The target is VirB1, a type IV secretion system protein from Pseudomonadota.

Target sequence: MDFIALAHECAPSVAHETIVAIVKHESRLNPFAVGINGGTRISRQPNNQEEAIAIAEKLIAMGISIDMGLAQINSNNLKKLGLSVAEVFEPCNNLRAAEKVLHWCYDPAAKKHGSGQVALQAALSCYNTGNYSRGLSNGYVVSIYQIAAQ

Starting nanobody, numbered sequentially along the chain: QVQLQESGGGLVQAGGSLRLSCAASGSISSSYVMGWYRQAPGKEREFVAGISYRGRTYYADSVKGRFTISRDNAKNTVYLQMNSLKPEDTAVYYCAVRPLLAFFPSDYSPDDVDYWGQGTQVTVSS

In silico complex, binder last:
Amino acid sequence: MDFIALAHECAPSVAHETIVAIVKHESRLNPFAVGINGGTRISRQPNNQEEAIAIAEKLIAMGISIDMGLAQINSNNLKKLGLSVAEVFEPCNNLRAAEKVLHWCYDPAAKKHGSGQVALQAALSCYNTGNYSRGLSNGYVVSIYQIAAQ
Amino acid sequence: QVQLQESGGGLVQAGGSLRLSCAASGSISSSYVMGWYRQAPGKEREFVAGISYRGRTYYADSVKGRFTISRDNAKNTVYLQMNSLKPEDTAVYYCAVRPLLAFFPSDYSPDDVDYWGQGTQVTVSS
């Protein structure tokens, strides 16, 4: 799968270097990745889309917040994004969702700080934690830059 | 703070060659791209070439195949080998350091540059 081409097609309003760095950090390029928030309890990652959907639907039905697919889209955002579980595991829909979440984070940060690196780093923190500063202190933002530099 | 010092500019006849150097003082993290912009009289500053810490290179279409950017990480120095020079290459050449990442897709805008050198004049006579 050509992730640069996918980022250009499905998340065209965000720099592809930033999208690819996020995807590498979040899922290690695994379109079926499922993460559990508040604990690391999944015993085995899904091997295909059908397994990923089934596991994700079960966990959501139990009231558990999870992250899904290439960019680790949070289950609590599905309604606002207008996506089903099945749809979010599709690679292009996943990156399109990531683009939207990044804009939700970036636009207020850019309004406060001006467009540029401070706003970008705040947006990455927001993407990771929902908080504009915690992703700076927990090492997430540094990790994105390190991955991009490889 | 990063300071950038260019050298190697000068006067050359069309078809000739020049090699520009840019030595950086201070710490430049691997999250930056080093490169060159140029500004001809009456024109806006435009991207010429860039190189990442890991050696990935980027070129403006107008210089592809004629210019080569390279980097010596031990000396914290970037070089621009300029071959087959044309009168339209006449400009002040600026060393630049810009972030590797941005939110919006890159158009290599000068506005994205964090640190500029003082510039070195390149004049190509016809």

All structures and binding effects here, however plausible, are computed rather than measured.

## Round 1

What does L100R+P105R do to the nanobody's CDR3 loop?

Result: The pair is predicted to weaken binding. Leu100 rests against target Ala148 and Ala149, whereas arginine only grazes Glu17 and Ala148. Arg105 trades proline's contacts with target Ser13, Val14 and Ala15 for His8, and binder Ser31 loses target Tyr145. Long, charged side chains may suit these small residues poorly.

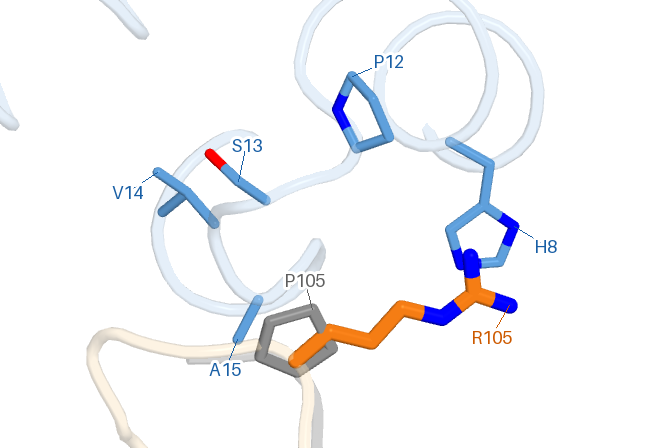
P105R near target His8 and Pro12 to Ala15, with the old side chain gray, the new one orange and target residues blue. These views use one predicted model apiece and draw its polar contacts as dashes; the text goes by what most predictions agree on, which may be fewer bonds.

## Round 2

How does F103Y+P105I, also in CDR3, fare?

Result: It is expected to hurt greatly, and no reliable binding pose emerges. Phe103 normally nestles among target Val14, Leu102, His103, Tyr106 and Leu120. This largely hydrophobic pocket may not accommodate a hydroxyl, though losing Pro105 could also be responsible.

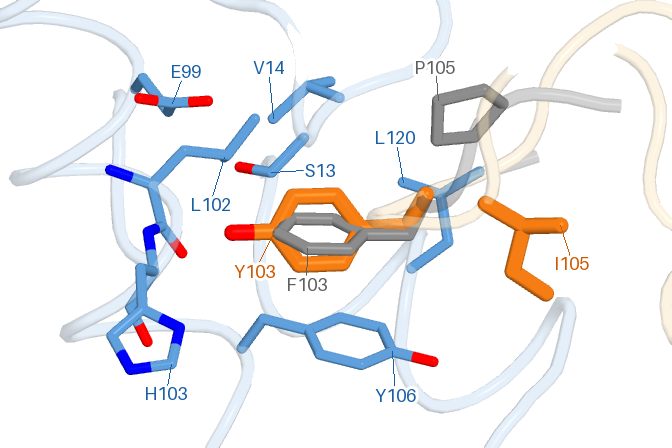
F103Y+P105I with target Val14, Leu102, His103, Tyr106 and Leu120.

## Round 3

What happens with L100W+S106D in CDR3?

Result: The modelled interaction gets stronger, and this becomes the working design. Trp100 gives up target Ala149 but lies against Glu17 and Ala148, hydrogen bonding to the latter's backbone as leucine's side chain cannot. Binder Asp112 gains contact with target Gln117. Neither serine nor aspartate at 106 steadily touches the target, though an indirect contribution is possible.

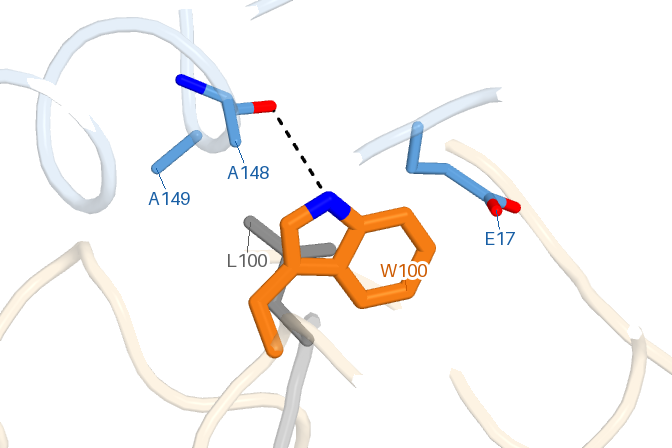
L100W beside target Glu17, Ala148 and Ala149.

## Round 4

What if CDR3 takes two serines, F104S+P105S?

Result: This is predicted to be highly deleterious, with no dependable pose. Serine offers neither the aromatic ring that Phe104 sets against target Tyr106 nor proline's rigidity, so both packing and loop shape may suffer.

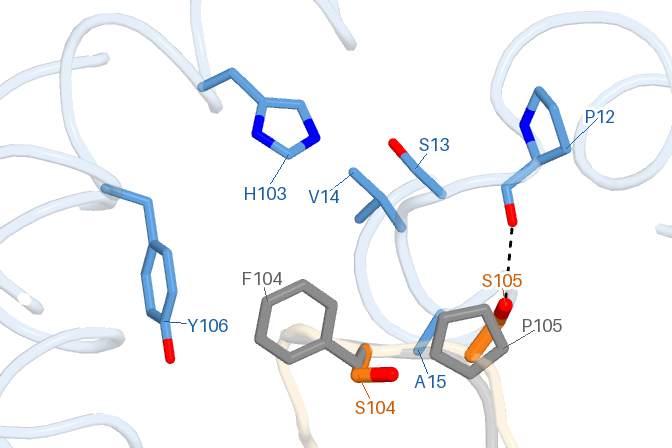
F104S+P105S near target Ser13, Val14, Ala15 and Tyr106.

## Round 5

How does R98E+L101M affect the interface?

Result: The modelled interaction gets much weaker, and placement becomes uncertain. Arg98 only brushes target Gln117, while Leu101 fits among target Glu17, Thr18, Ile144, Tyr145 and Ala148. Flexible methionine may fit less snugly, or the charge reversal may disturb CDR3.

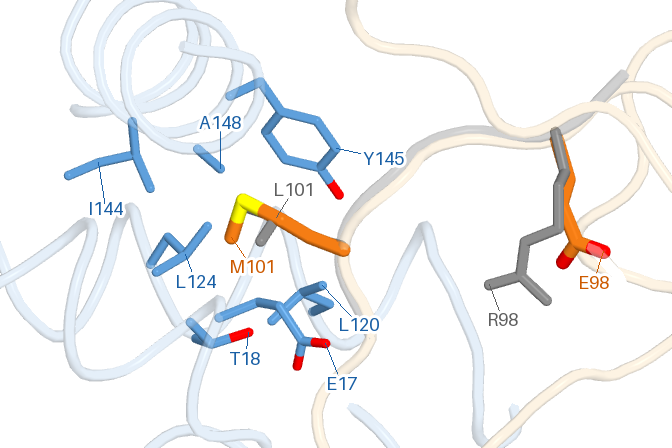
R98E+L101M with target Thr18, Ile144, Tyr145 and Ala148.

## Round 6

What comes of two acidic residues in CDR3, L101D+F104E?

Result: They are predicted to be very damaging, leaving no trustworthy pose. Both replace hydrophobic contacts. Burying aspartate at the Leu101 site, near target Glu17, would probably be costly, and glutamate lacks a ring to set against target Tyr106.

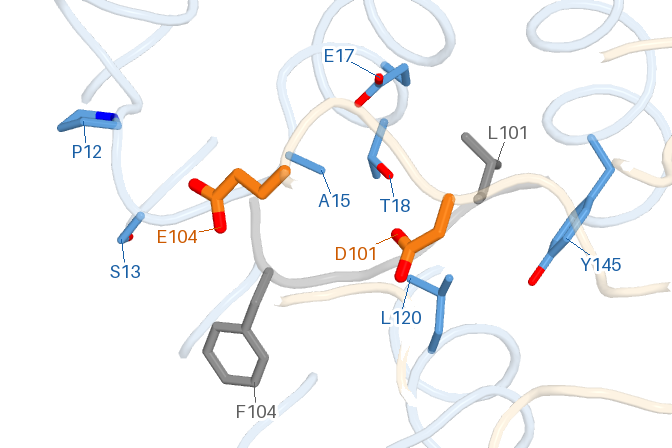
L101D+F104E laid onto the earlier design's pose, near target Ala15, Glu17, Thr18 and Tyr145.

## Round 7

What about exchanging the CDR3 prolines through P99S+P105L?

Result: This is expected to hurt badly, and the model cannot place the binder reliably. Pro99 normally touches target Gln117, and Pro105 covers target Ser13 to Ala15. Replacing both may also loosen the loop between them.

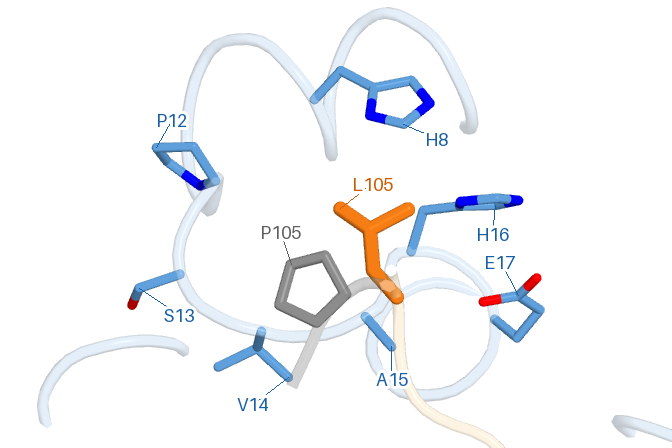
P105L laid onto the earlier design's pose, near target Ser13, Val14 and Ala15.

## Round 8

How do the CDR3 leucines of A102L+P105L perform?

Result: They are predicted to weaken binding sharply. Leu102 keeps alanine's backbone hydrogen bond to target Thr18 but adds no packing. Leu105 holds target Ala15 while losing Ser13 and Val14, which binder Asp112's new contact with target Gly116 apparently cannot offset.

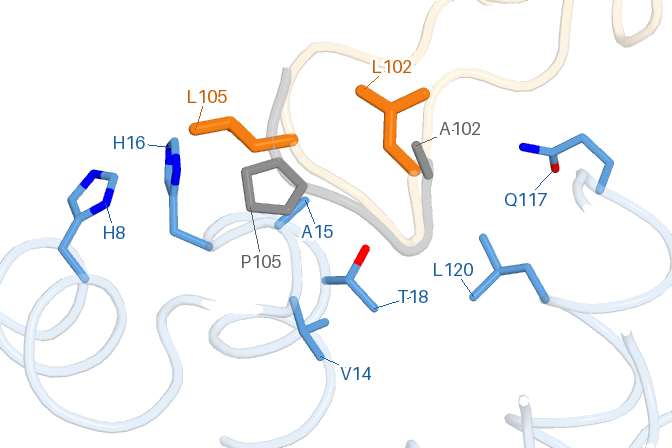
A102L+P105L near target Val14, Ala15, Thr18 and Gln117.

## Round 9

What is the effect of A102P+D112V in CDR3?

Result: The modelled interaction weakens greatly. Pro102 retains the hydrogen bond to target Thr18 and adds contacts with Ala15 and Glu17. Val112 loses aspartate's contact with target Gln117 and merely skims Gly116. That loss or strain from proline could matter, but the contacts do not settle it.

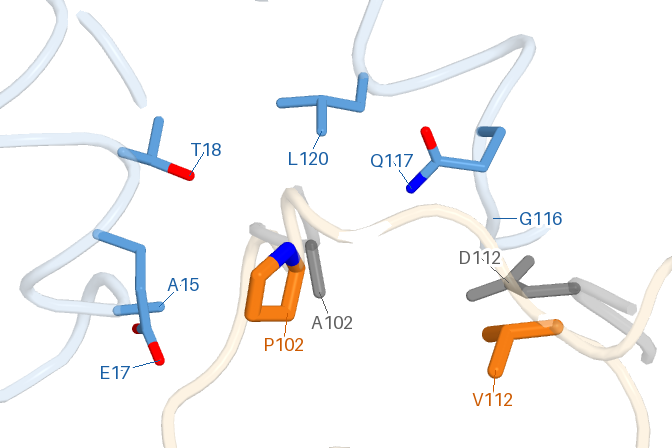
A102P+D112V with target Ala15, Glu17, Thr18, Gly116 and Gln117.

## Round 10

What follows from S31N+F103P, in CDR1 and CDR3?

Result: The pair is predicted to be severely deleterious, without a credible pose. Proline lacks both the ring that reaches into the pocket and the backbone NH that may serve Phe103's hydrogen bond with target Ala15. Replacing Ser31, which touches target Tyr145, could also contribute.

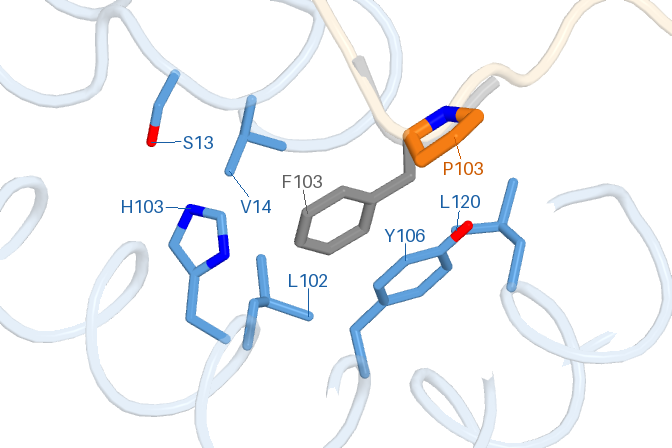
F103P near target Val14, Leu102, His103, Tyr106 and Leu120.

## Round 11

How does CDR3 respond to L101F+P105E?

Result: The combination is expected to hurt considerably. Phe101 keeps leucine's backbone hydrogen bond to target Gln117 and reaches Leu120 and Leu124, but loses Glu17. Glu105 hydrogen bonds to target His16 while leaving Ser13 and Val14. The new contacts may come at the expense of the loop's fit.

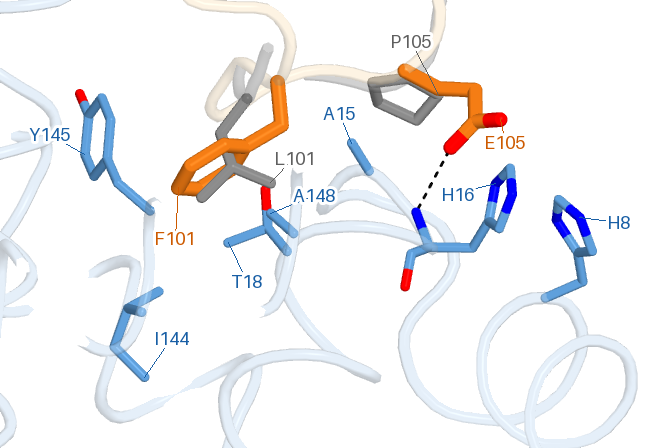
L101F+P105E with target Ala15, His16, Thr18, Ile144, Tyr145 and Ala148.

## Round 12

What does R54Y+F103I, in CDR2 and CDR3, change?

Result: It is predicted to be strongly damaging. Tyr54 adds target Ala149 to arginine's Gln150 contact, and binder Arg56 gains a hydrogen bond to that glutamine's backbone. Ile103 keeps the bond with target Ala15 but loses His103, suggesting that it fills the pocket less well.

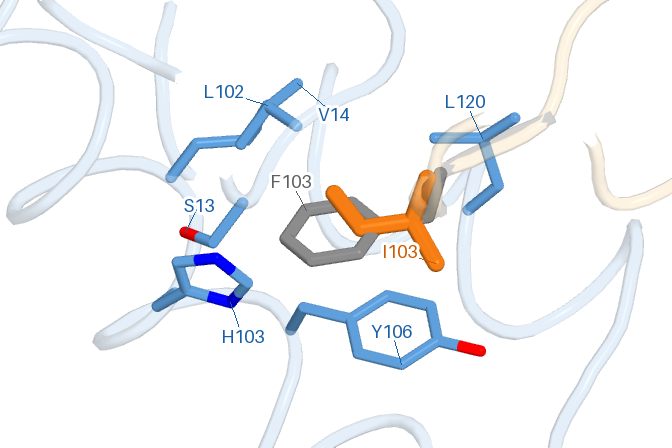
F103I among target Val14, Leu102, His103, Tyr106 and Leu120.

## Round 13

What happens when R54Q+W100L alters CDR2 and restores leucine in CDR3?

Result: This is predicted to be advantageous and becomes the working design, retaining Asp106. Gln54 still touches target Gln150, and its amide adds a hydrogen bond to the Ala149 backbone. Leu100 keeps target Ala148 but loses tryptophan's hydrogen bond and Glu17 contact, so those appear dispensable. Neither mutation can be credited alone.

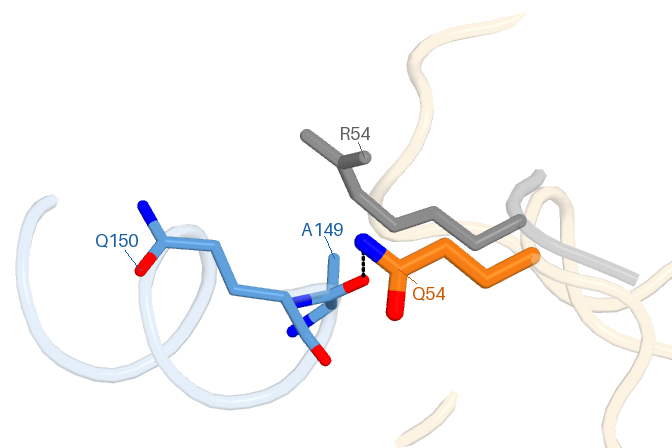
R54Q beside target Ala149 and Gln150.

## Round 14

Where does F104S+P105L leave the design?

Result: The modelled interaction becomes far weaker. Ser104 loses target Tyr106, and Leu105 retains only target Ala15. Binder Tyr58, Asp107 and Asp112 gain contacts with target Glu17, Tyr106 and Gly116 respectively, while Gln54 stops packing against target Gln150. The binder seems to shift into a poorer fit.

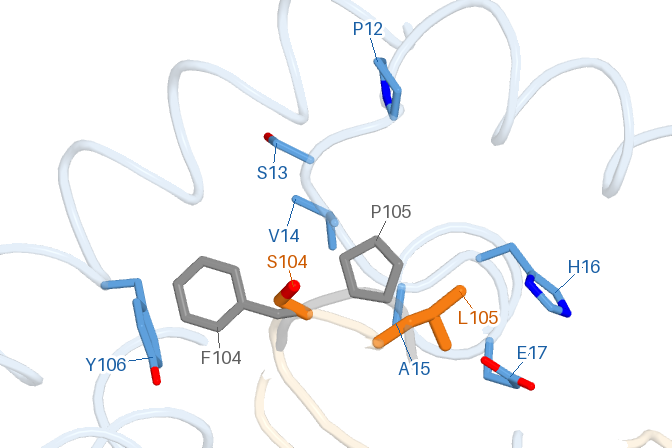
F104S+P105L near target Ser13, Val14, Ala15 and Tyr106.

## Round 15

How do two aromatic residues, A102Y+P105F, behave in CDR3?

Result: They are expected to hurt substantially. Tyr102 loses the hydrogen bond to target Thr18 and only grazes Gln117 and Leu120, while Phe105 keeps just target Ser13. Although binder Phe104 gains target His103, the bulky rings probably displace the loop.

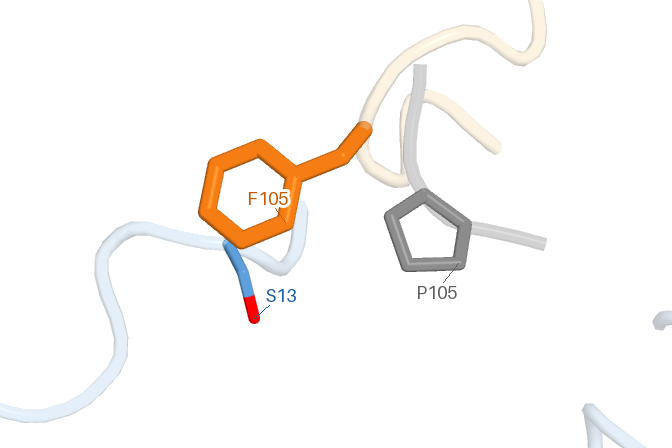
P105F near target Ser13, with the old binder laid onto the new pose.

## Round 16

What about A102S+F103L at neighbouring CDR3 positions?

Result: This is predicted to weaken binding greatly, and no convincing pose is found. Both original residues make backbone hydrogen bonds, to target Thr18 and Ala15 respectively. A more polar residue at 102 and a smaller pocket filler may unsettle this stretch.

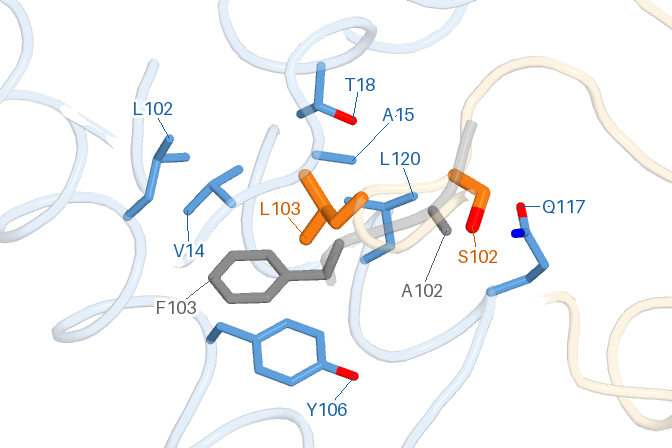
A102S+F103L laid onto the earlier design's pose, near target Ala15, Thr18, Tyr106 and Leu120.

## Round 17

How does F103L fare with a CDR2 mutation, as Q54Y+F103L?

Result: The pair is predicted to be markedly deleterious. Tyr54 touches target Ala149 and Gln150 but lacks glutamine's hydrogen bond. Leu103 keeps its bond with target Ala15 yet loses Leu102 and His103, consistent with an underfilled pocket.

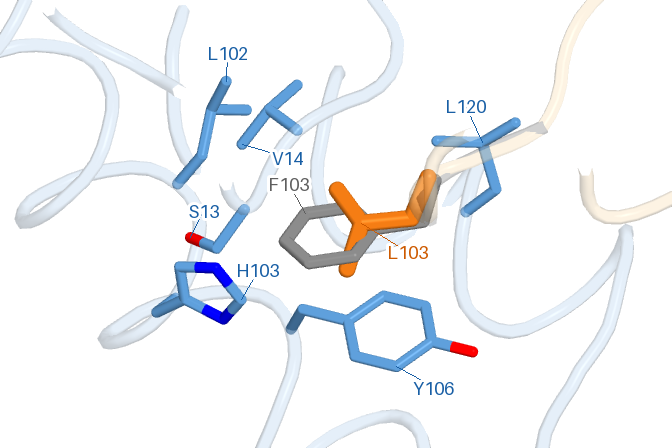
F103L among target Val14, Leu102, His103, Tyr106 and Leu120.

## What the predictions favor

The best design comes from round 13 and differs from the start by R54Q+S106D. It is predicted to bind much more strongly, with a confidently modelled interface.

Final sequence: QVQLQESGGGLVQAGGSLRLSCAASGSISSSYVMGWYRQAPGKEREFVAGISYQGRTYYADSVKGRFTISRDNAKNTVYLQMNSLKPEDTAVYYCAVRPLLAFFPDDYSPDDVDYWGQGTQVTVSS

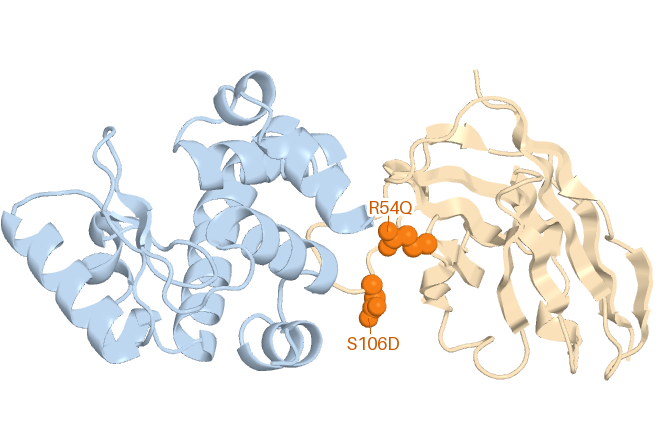
The final complex, with the target pale blue, the binder pale orange and the side chains that differ from the start as orange spheres.

The predictions favor a hydrophobic CDR3 held by backbone hydrogen bonds. Leu101 sits against target Thr18, Ile144 and Tyr145, and Phe103 fills the pocket around target Val14, Leu102, His103, Tyr106 and Leu120. Small Ala102, aromatic Phe104 and rigid Pro105 complete the fit, with Pro99 alongside.

At the edges, the models favor glutamine at 54 to bond with the target Ala149 backbone, leucine or tryptophan at 100, and Asp112 beside target Gln117. Asp106 stays, though it has no steady target contact.

They argue against adding charge or bulk across positions 101 to 105, shrinking Phe103 or replacing Pro105, even when new contacts appear. Because every round pairs mutations, these preferences for individual positions remain inferences.